A phenylalanine lay exposed on a helix of the target, a fibronectin type-III domain-containing protein from Candidatus Nealsonbacteria. With a neighboring tryptophan and tyrosine, it formed an aromatic patch bordered by acidic and polar residues.

The target sequence was: MVAGVEPYEVIVWQEEESDGYEDGDDYYVEYEYRALSSERFSSLENAEWYVFFEADGTGNGATISKDGEVIWTFGSTPFPAL

The starting design, a helical minibinder of 64 residues, was: SPEERVRIFAEKLKRLIRLLKARGVSKREIREIIKAIFKELRRKEGLSSDSIAQILYRLKDLMQ

A model of the two together, with the target as the first chain:
């Protein structure tokens, strides 16, 4: 782990809709997420610029983690919005 | 120096983006070309992700 030098990790996520399921009269859609890339950065500002360039306008999401903990989300990811 | 490399690559990419825009290449295609170039810069030149982010910052107005 390179947390001391590059503590920020950006993962770009692709959301895929899988087959849904029914529960009573309701229909539920399930989502799966695939990590497309992972890059590390020494600063949050650099990680944020990377997210906006790589994910904005693409339909993909992104997370920024610091020392293994997700601290920021963009778009659709497997993590709750932060 | 890493700072000087960022500046040099940013200037070269600015010239490329202006040329592509003049030739009618779409914003989407330009973004894909730039992404491909960064992949090669990482692999062949050992350019760090931090350096790439700094280059992107310098390109942001042209990539609008």
């Amino acid at each position: 782990m390179v947390a001391g030098v590059e503590p920020y990790e950006v993962i770009v996520w692709q959301e895929e809709e899988s087959d849904g399921y029914e529960d009573g009269d309701d229909y539920y859609v399930e989502y799966e997420y695939r990590a497309l890339s992972s890059e590390r950065f020494s600063s949050l500002e650099n990680a944020e610029w990377y997210v906006f360039f790589e994910a904005d306008g693409t339909g993909n999401g992104a997370t920024i983690s610091k020392d293994g903990e997700v601290i920021w989300t963009f778009g659709s990811t497997p993590f709750p919005a932060l | 120096s890493p700072e000087e490399r960022v500046r040099i690559f940013a200037e070269k990419l600015k010239r490329l983006i202006r040329l592509l825009k003049a030739r009618g290449v779409s914003k989407r295609e330009i973004r894909e070309i730039i992404k491909a170039i960064f992949k090669e810069l990482r692999r062949k030149e050992g350019l760090s992700s931090d350096s790439i982010a700094q280059i992107l910052y310098r390109l942001k107005d042209l990539m609008q």

All structures and binding outcomes described here were computed, and none was measured. Each design introduced changes into the incumbent, the best binder up to that point.

The first design carried isoleucine in place of Leu56 and arginine in place of Lys60, both on helix 3, and the calculation strongly favored it. Whereas the starting binder could not be placed reliably, Ile56 now rested against the target's Trp49, Tyr50 and Phe53, and Arg60 lay against Trp49. A branched hydrocarbon and a flat guanidinium group both suit aromatic surfaces, although their contributions could not be separated. This design became the incumbent.

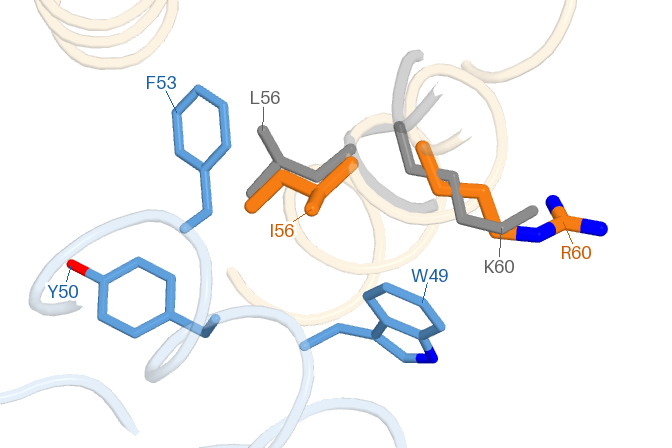
Isoleucine in place of Leu56 and arginine in place of Lys60, with old side chains gray, new ones orange, and target Trp49, Tyr50 and Phe53 blue. Only one of the repeated predictions is pictured each time, with dashes for its possible hydrogen bonds; the text follows the consensus of the predictions, so the two can differ.

Leucine in place of both Ala53 and Ile56 was strongly disfavored. Ala53 had fitted against target Phe41 and Asn46, and no dependable binding mode remained. A larger side chain may have crowded that spot, or the return to Leu56 may have spoiled the aromatic packing.

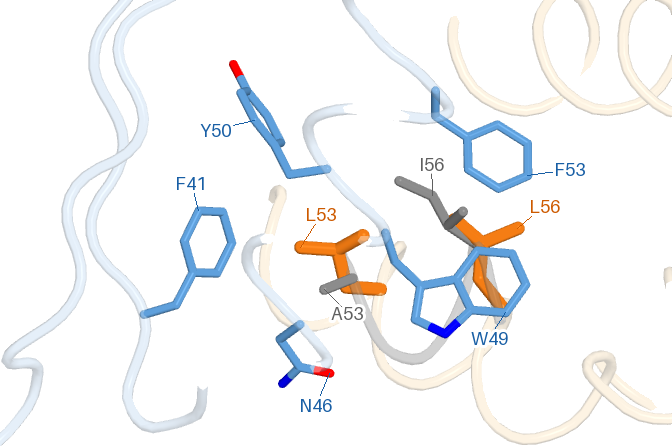
Leucine in place of Ala53 and Ile56, with target Phe41, Asn46, Trp49, Tyr50 and Phe53.

On helix 2, arginine in place of Lys35 and lysine in place of Arg42 made little difference. Arg35 kept the packing on target Phe53 and Glu54, formed a salt bridge with Glu54 and bonded to the Phe53 backbone, while binder Arg31 lost its own bond there. Lys42 preserved the salt bridge to target Glu39. The basic residues seemed interchangeable, and the incumbent stood.

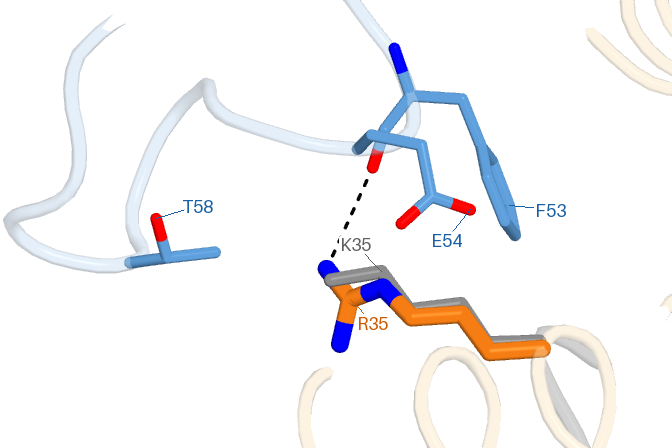
Arginine in place of Lys35, beside target Phe53, Glu54 and Thr58.

With glutamate in place of Ile56 and phenylalanine in place of Met63, the design was heavily disfavored. Both original residues had touched target Phe53, and the new complex could not be modelled with confidence. Burying a carboxylate among aromatic rings was a plausible cost, though added bulk at position 63 may have contributed.

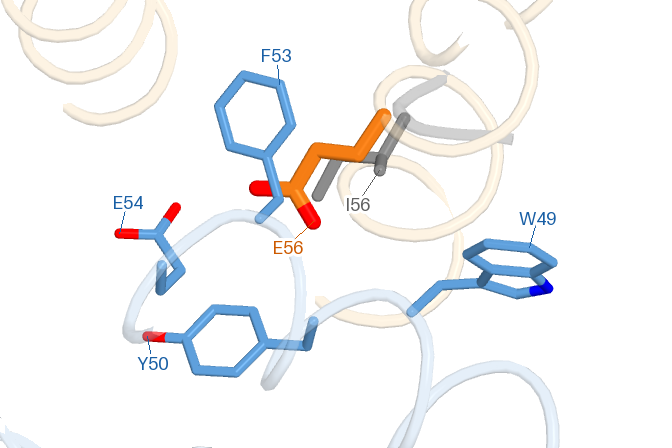
Glutamate in place of Ile56, with target Trp49, Tyr50, Phe53 and Glu54.

Asparagine in place of Lys35, paired with isoleucine in place of Arg42, was strongly disfavored. The binder gave up the positive charges facing target Glu54 and Glu39 and had no reliable placement, suggesting that this acidic border suited long, basic side chains.

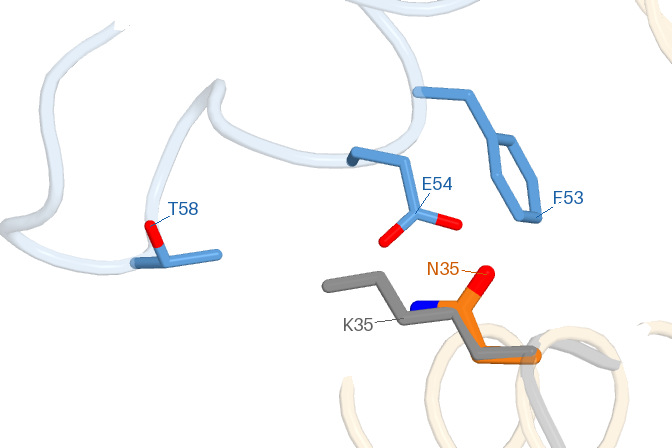
Asparagine in place of Lys35, overlaid on the incumbent's pose near target Phe53 and Glu54.

Leucine in place of Arg42 came with methionine in place of Tyr57, and the calculation disfavored the pair by a wide margin. The binding geometry became uncertain. Leucine could not form the salt bridge to target Glu39, and flexible methionine may have replaced the tyrosine ring poorly against target Trp49.

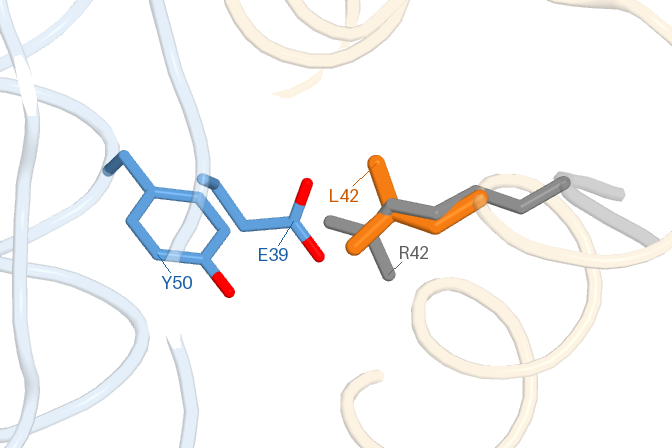
Leucine in place of Arg42, overlaid on the incumbent's pose near target Glu39 and Tyr50.

Asparagine in place of both Lys35 and Asp50 was sharply disfavored, leaving no credible complex. Asp50, on helix 3, had packed against target Phe41 and Ser42 and formed hydrogen bonds with Ser42 and Asn46. A neutral amide should have eased repulsion from nearby target Glu6, but weaker hydrogen bonds or the loss of Lys35 may have outweighed that relief.

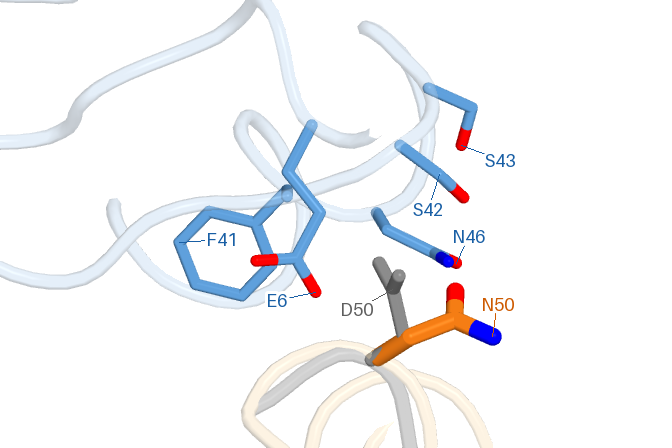
Asparagine in place of Asp50, overlaid on the incumbent's pose near target Glu6, Ser42 and Asn46.

A design with tryptophan in place of Arg31 and lysine in place of Arg42 was strongly disfavored. On helix 2, Trp31 still touched target Phe53 but lacked arginine's backbone hydrogen bond, while Lys42 still paired with target Glu39. Because Lys42 had been tolerated earlier, the bulky, uncharged ring was the likelier cause.

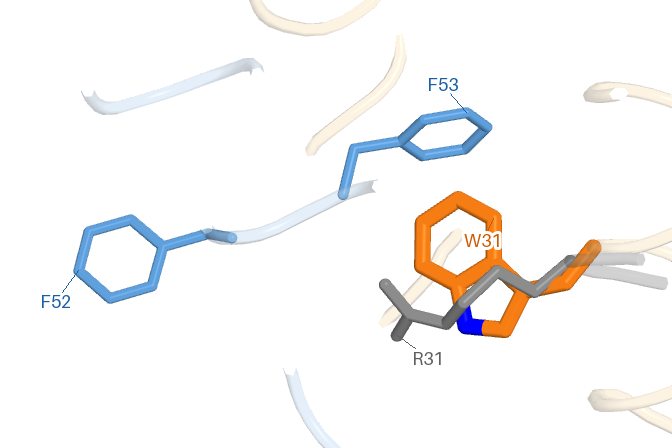
Tryptophan in place of Arg31, beside target Phe52 and Phe53.

When leucine stood in place of both Ile34 and Lys35, the result was heavily disfavored. Both original side chains had leaned on target Phe53, with Lys35 also bonding to the backbone of target Glu54. Altered packing or the missing amine could explain why the binder no longer had a well-defined position.

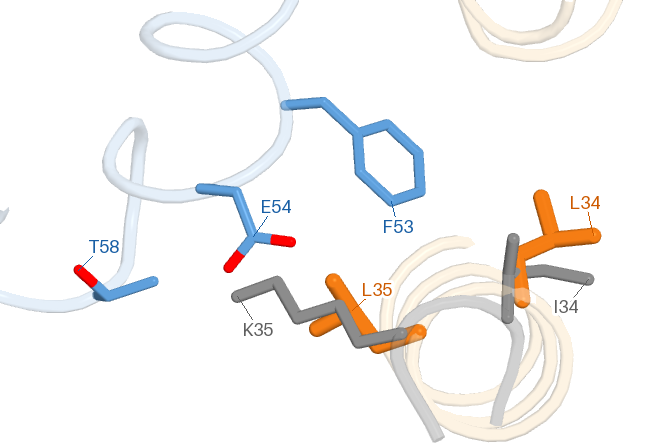
Leucine in place of Ile34 and Lys35, with target Phe53, Glu54 and Thr58.

Glutamate in place of Arg31 and proline in place of Ser49 were strongly disfavored together. Glu31 only grazed target Phe53 and brought negative charge toward an acidic surface. Pro49, on helix 3, touched target Glu39 and Phe41 but could not donate the hydrogen bond that serine had made to Glu39. Either change could have been responsible.

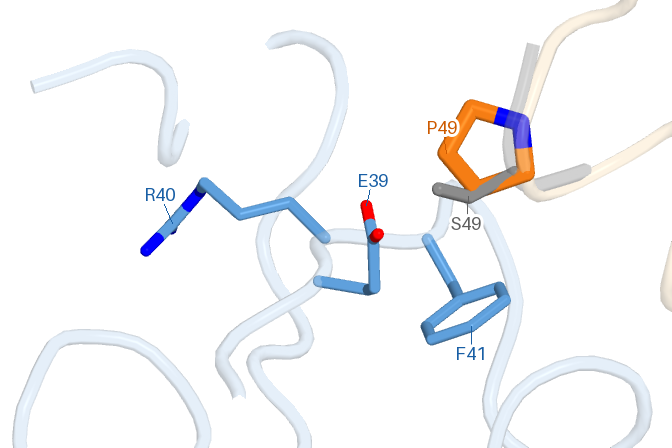
Proline in place of Ser49, beside target Glu39, Arg40 and Phe41.

Arginine in place of Lys35, this time with histidine in place of Arg58, left the prediction essentially unchanged. Arg35 again paired with target Glu54 and bonded to the target Phe53 backbone as binder Arg31 let go, apparently an even trade. Neither residue at position 58, on helix 3, made lasting contact with the target. The changes were not kept.

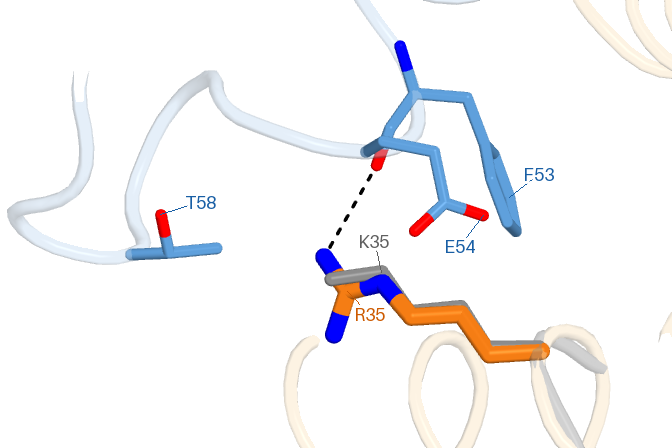
Arginine in place of Lys35, with target Phe53, Glu54 and Thr58.

Combining asparagine in place of Asp50 with leucine in place of Tyr57 gave a sharply disfavored design. It could not be positioned with confidence, perhaps because the bonds to target Ser42 and Asn46 weakened or the packing on target Trp49 suffered. Asn50 had now fared poorly with two different partners, which cast suspicion on it without isolating it.

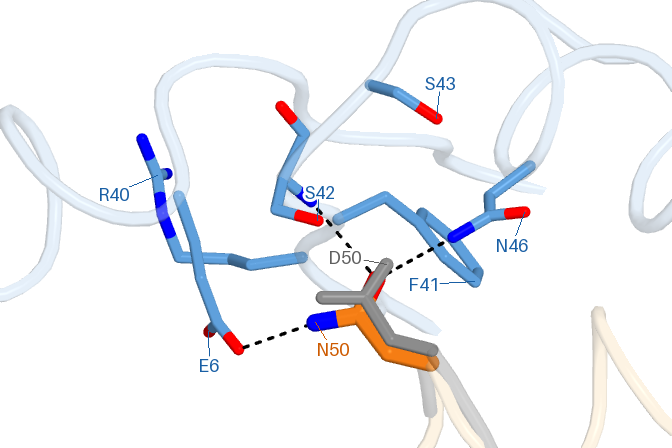
Asparagine in place of Asp50, near target Glu6, Phe41, Ser42 and Asn46.

Lysine in place of Arg31 with tryptophan in place of Ser49 was neither favored nor disfavored. Lys31 bonded to the backbones of target Phe53 and Asp56. Trp49 in the binder retained the hydrogen bond to target Glu39 and lay against Glu39, Phe41 and Tyr50, but binder Arg42 lost its salt bridge. Gains and losses may have cancelled, and the incumbent was retained.

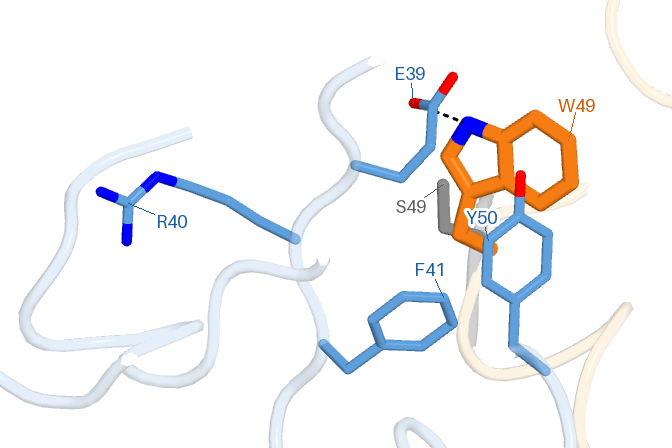
Tryptophan in place of Ser49, with target Glu39, Arg40, Phe41 and Tyr50.

Tyrosine in place of Ile56 and valine in place of Arg60 were heavily disfavored. Tyr56 touched only Phe53 of the target's aromatic patch, losing Trp49 and Tyr50, while Val60 still reached Trp49. The larger ring may have fitted less snugly than isoleucine, and valine offered less surface than arginine.

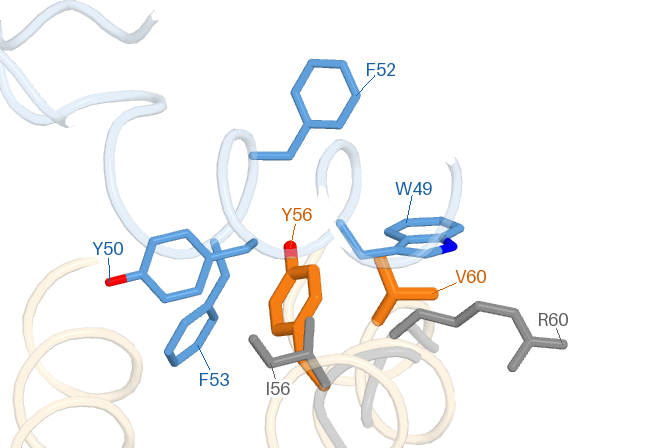
Tyrosine in place of Ile56 and valine in place of Arg60, with target Trp49, Tyr50 and Phe53.

Arginine in place of both Asp50 and Ala53 was disfavored by a wide margin. Although positive charge might have complemented target Glu6, no trustworthy complex emerged. The long side chains probably found too little room where helix 3 approached target Phe41 and Asn46.

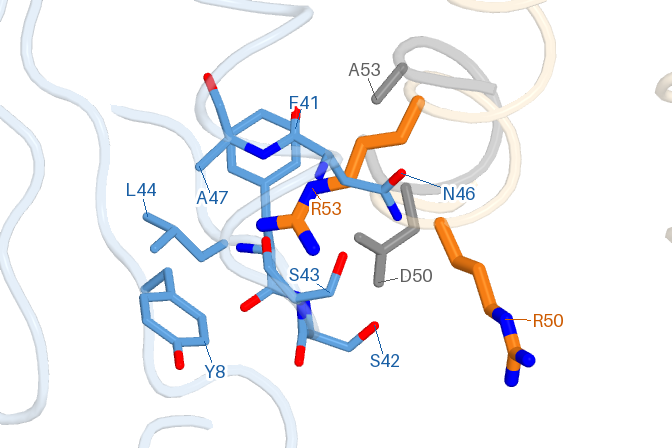
Arginine in place of Asp50 and Ala53, overlaid on the incumbent's pose near target Phe41, Ser42 and Asn46.

Leucine in place of Arg31 accompanied lysine in place of Asp50, and the calculation strongly disfavored the combination. The binder's placement was unresolved. Leucine's side chain could not bond to the target backbone, and lysine's could not accept hydrogen bonds from target Ser42 and Asn46, so both helices may have lost anchorage.

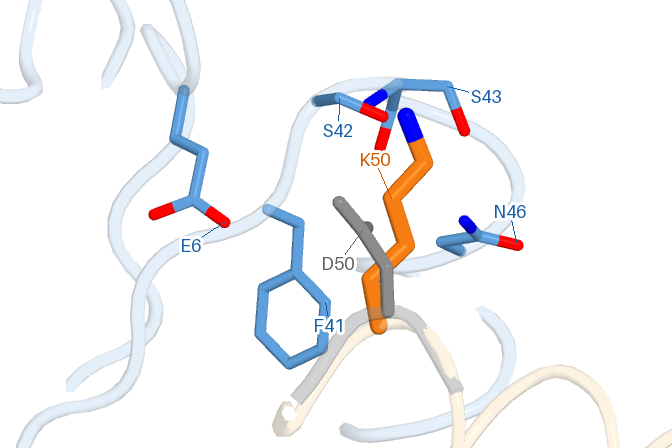
Lysine in place of Asp50, overlaid on the incumbent's pose near target Glu6, Ser42 and Asn46.

With serine in place of both Lys35 and Asp50, the design was sharply disfavored and lacked a convincing binding mode. Serine was polar but uncharged, and possibly too short to reach target Glu54 from position 35 or to span target Ser42 and Asn46 from position 50.

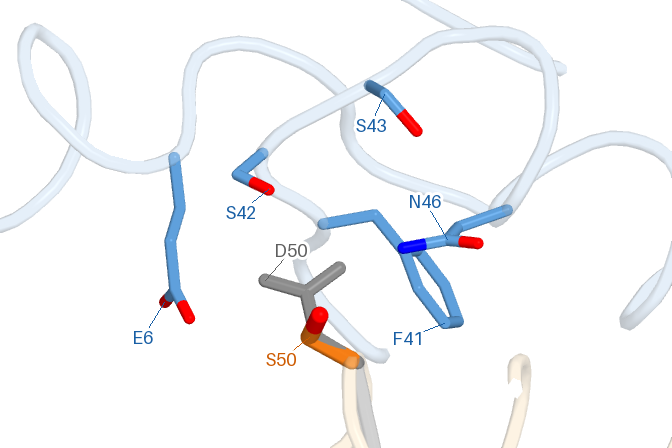
Serine in place of Asp50, overlaid on the incumbent's pose near target Phe41, Ser42 and Asn46.

Lysine in place of Arg42 with asparagine in place of Ser49 was favored by the calculation. Lys42 maintained the salt bridge to target Glu39. Asn49 kept serine's contacts with target Glu39 and Phe41, adding packing on Glu39 and a hydrogen bond to the backbone of target Arg40, while binder Arg31 lost its bond to target Phe53. The amide's longer reach was a plausible explanation, though it was never tested alone. Both changes were carried forward.

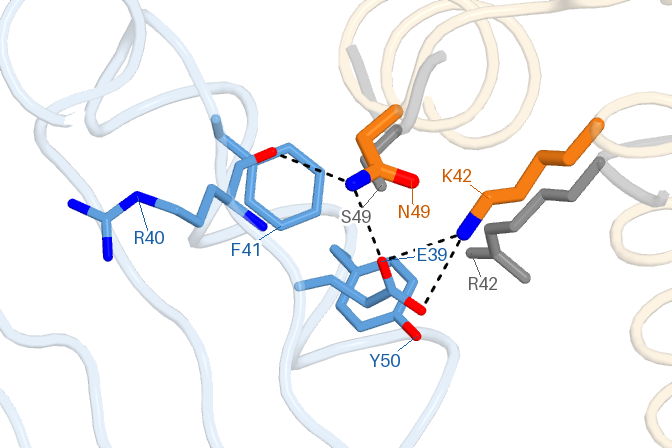
Asparagine in place of Ser49 and lysine in place of Arg42, with target Glu39, Arg40 and Phe41.

This design, bearing Lys42, Asn49, Ile56 and Arg60, was the best overall. It was strongly favored over the start and had a confidently predicted interface.

Its sequence was: SPEERVRIFAEKLKRLIRLLKARGVSKREIREIIKAIFKELKRKEGLSNDSIAQIIYRLRDLMQ

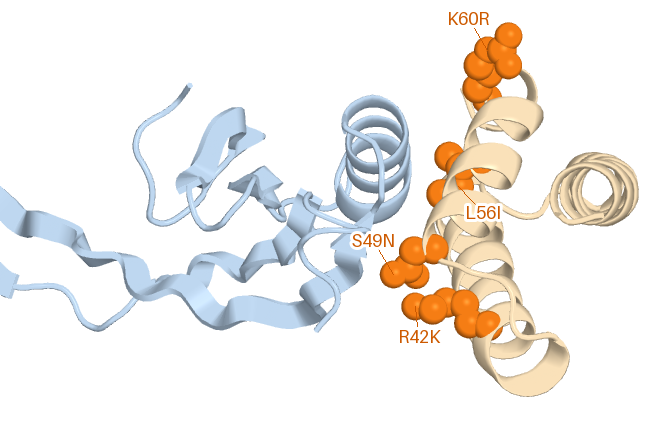
The final complex, with the target pale blue, the binder pale orange and side chains differing from the start as orange spheres.

Taken together, the predictions favored a binder that enclosed the target's aromatic patch with helices 2 and 3. Isoleucine at position 56 sat at the center, with binder Ile34 and Phe38 against target Phe53, and binder Tyr57 and Arg60 against target Trp49. Along the acidic border, the favored side chains were arginine or lysine at positions 31, 35 and 42. Near target Phe41, the preference was for a hydrogen-bond donor at 49, best of all asparagine, with aspartate at 50 and a small alanine at 53. Binder Arg28 and Gln54, never varied, added hydrogen bonds to the target's Gly57 backbone and Asn46, respectively.

Because the changes came in pairs, each positional preference remained an inference. Within that limit, the predictions argued against removing positive charge from the contact face of helix 2, placing proline at 49, enlarging Ala53, or replacing Ile56 or Tyr57. They also favored keeping Asp50 and its hydrogen bonds, despite the like charge of target Glu6 nearby.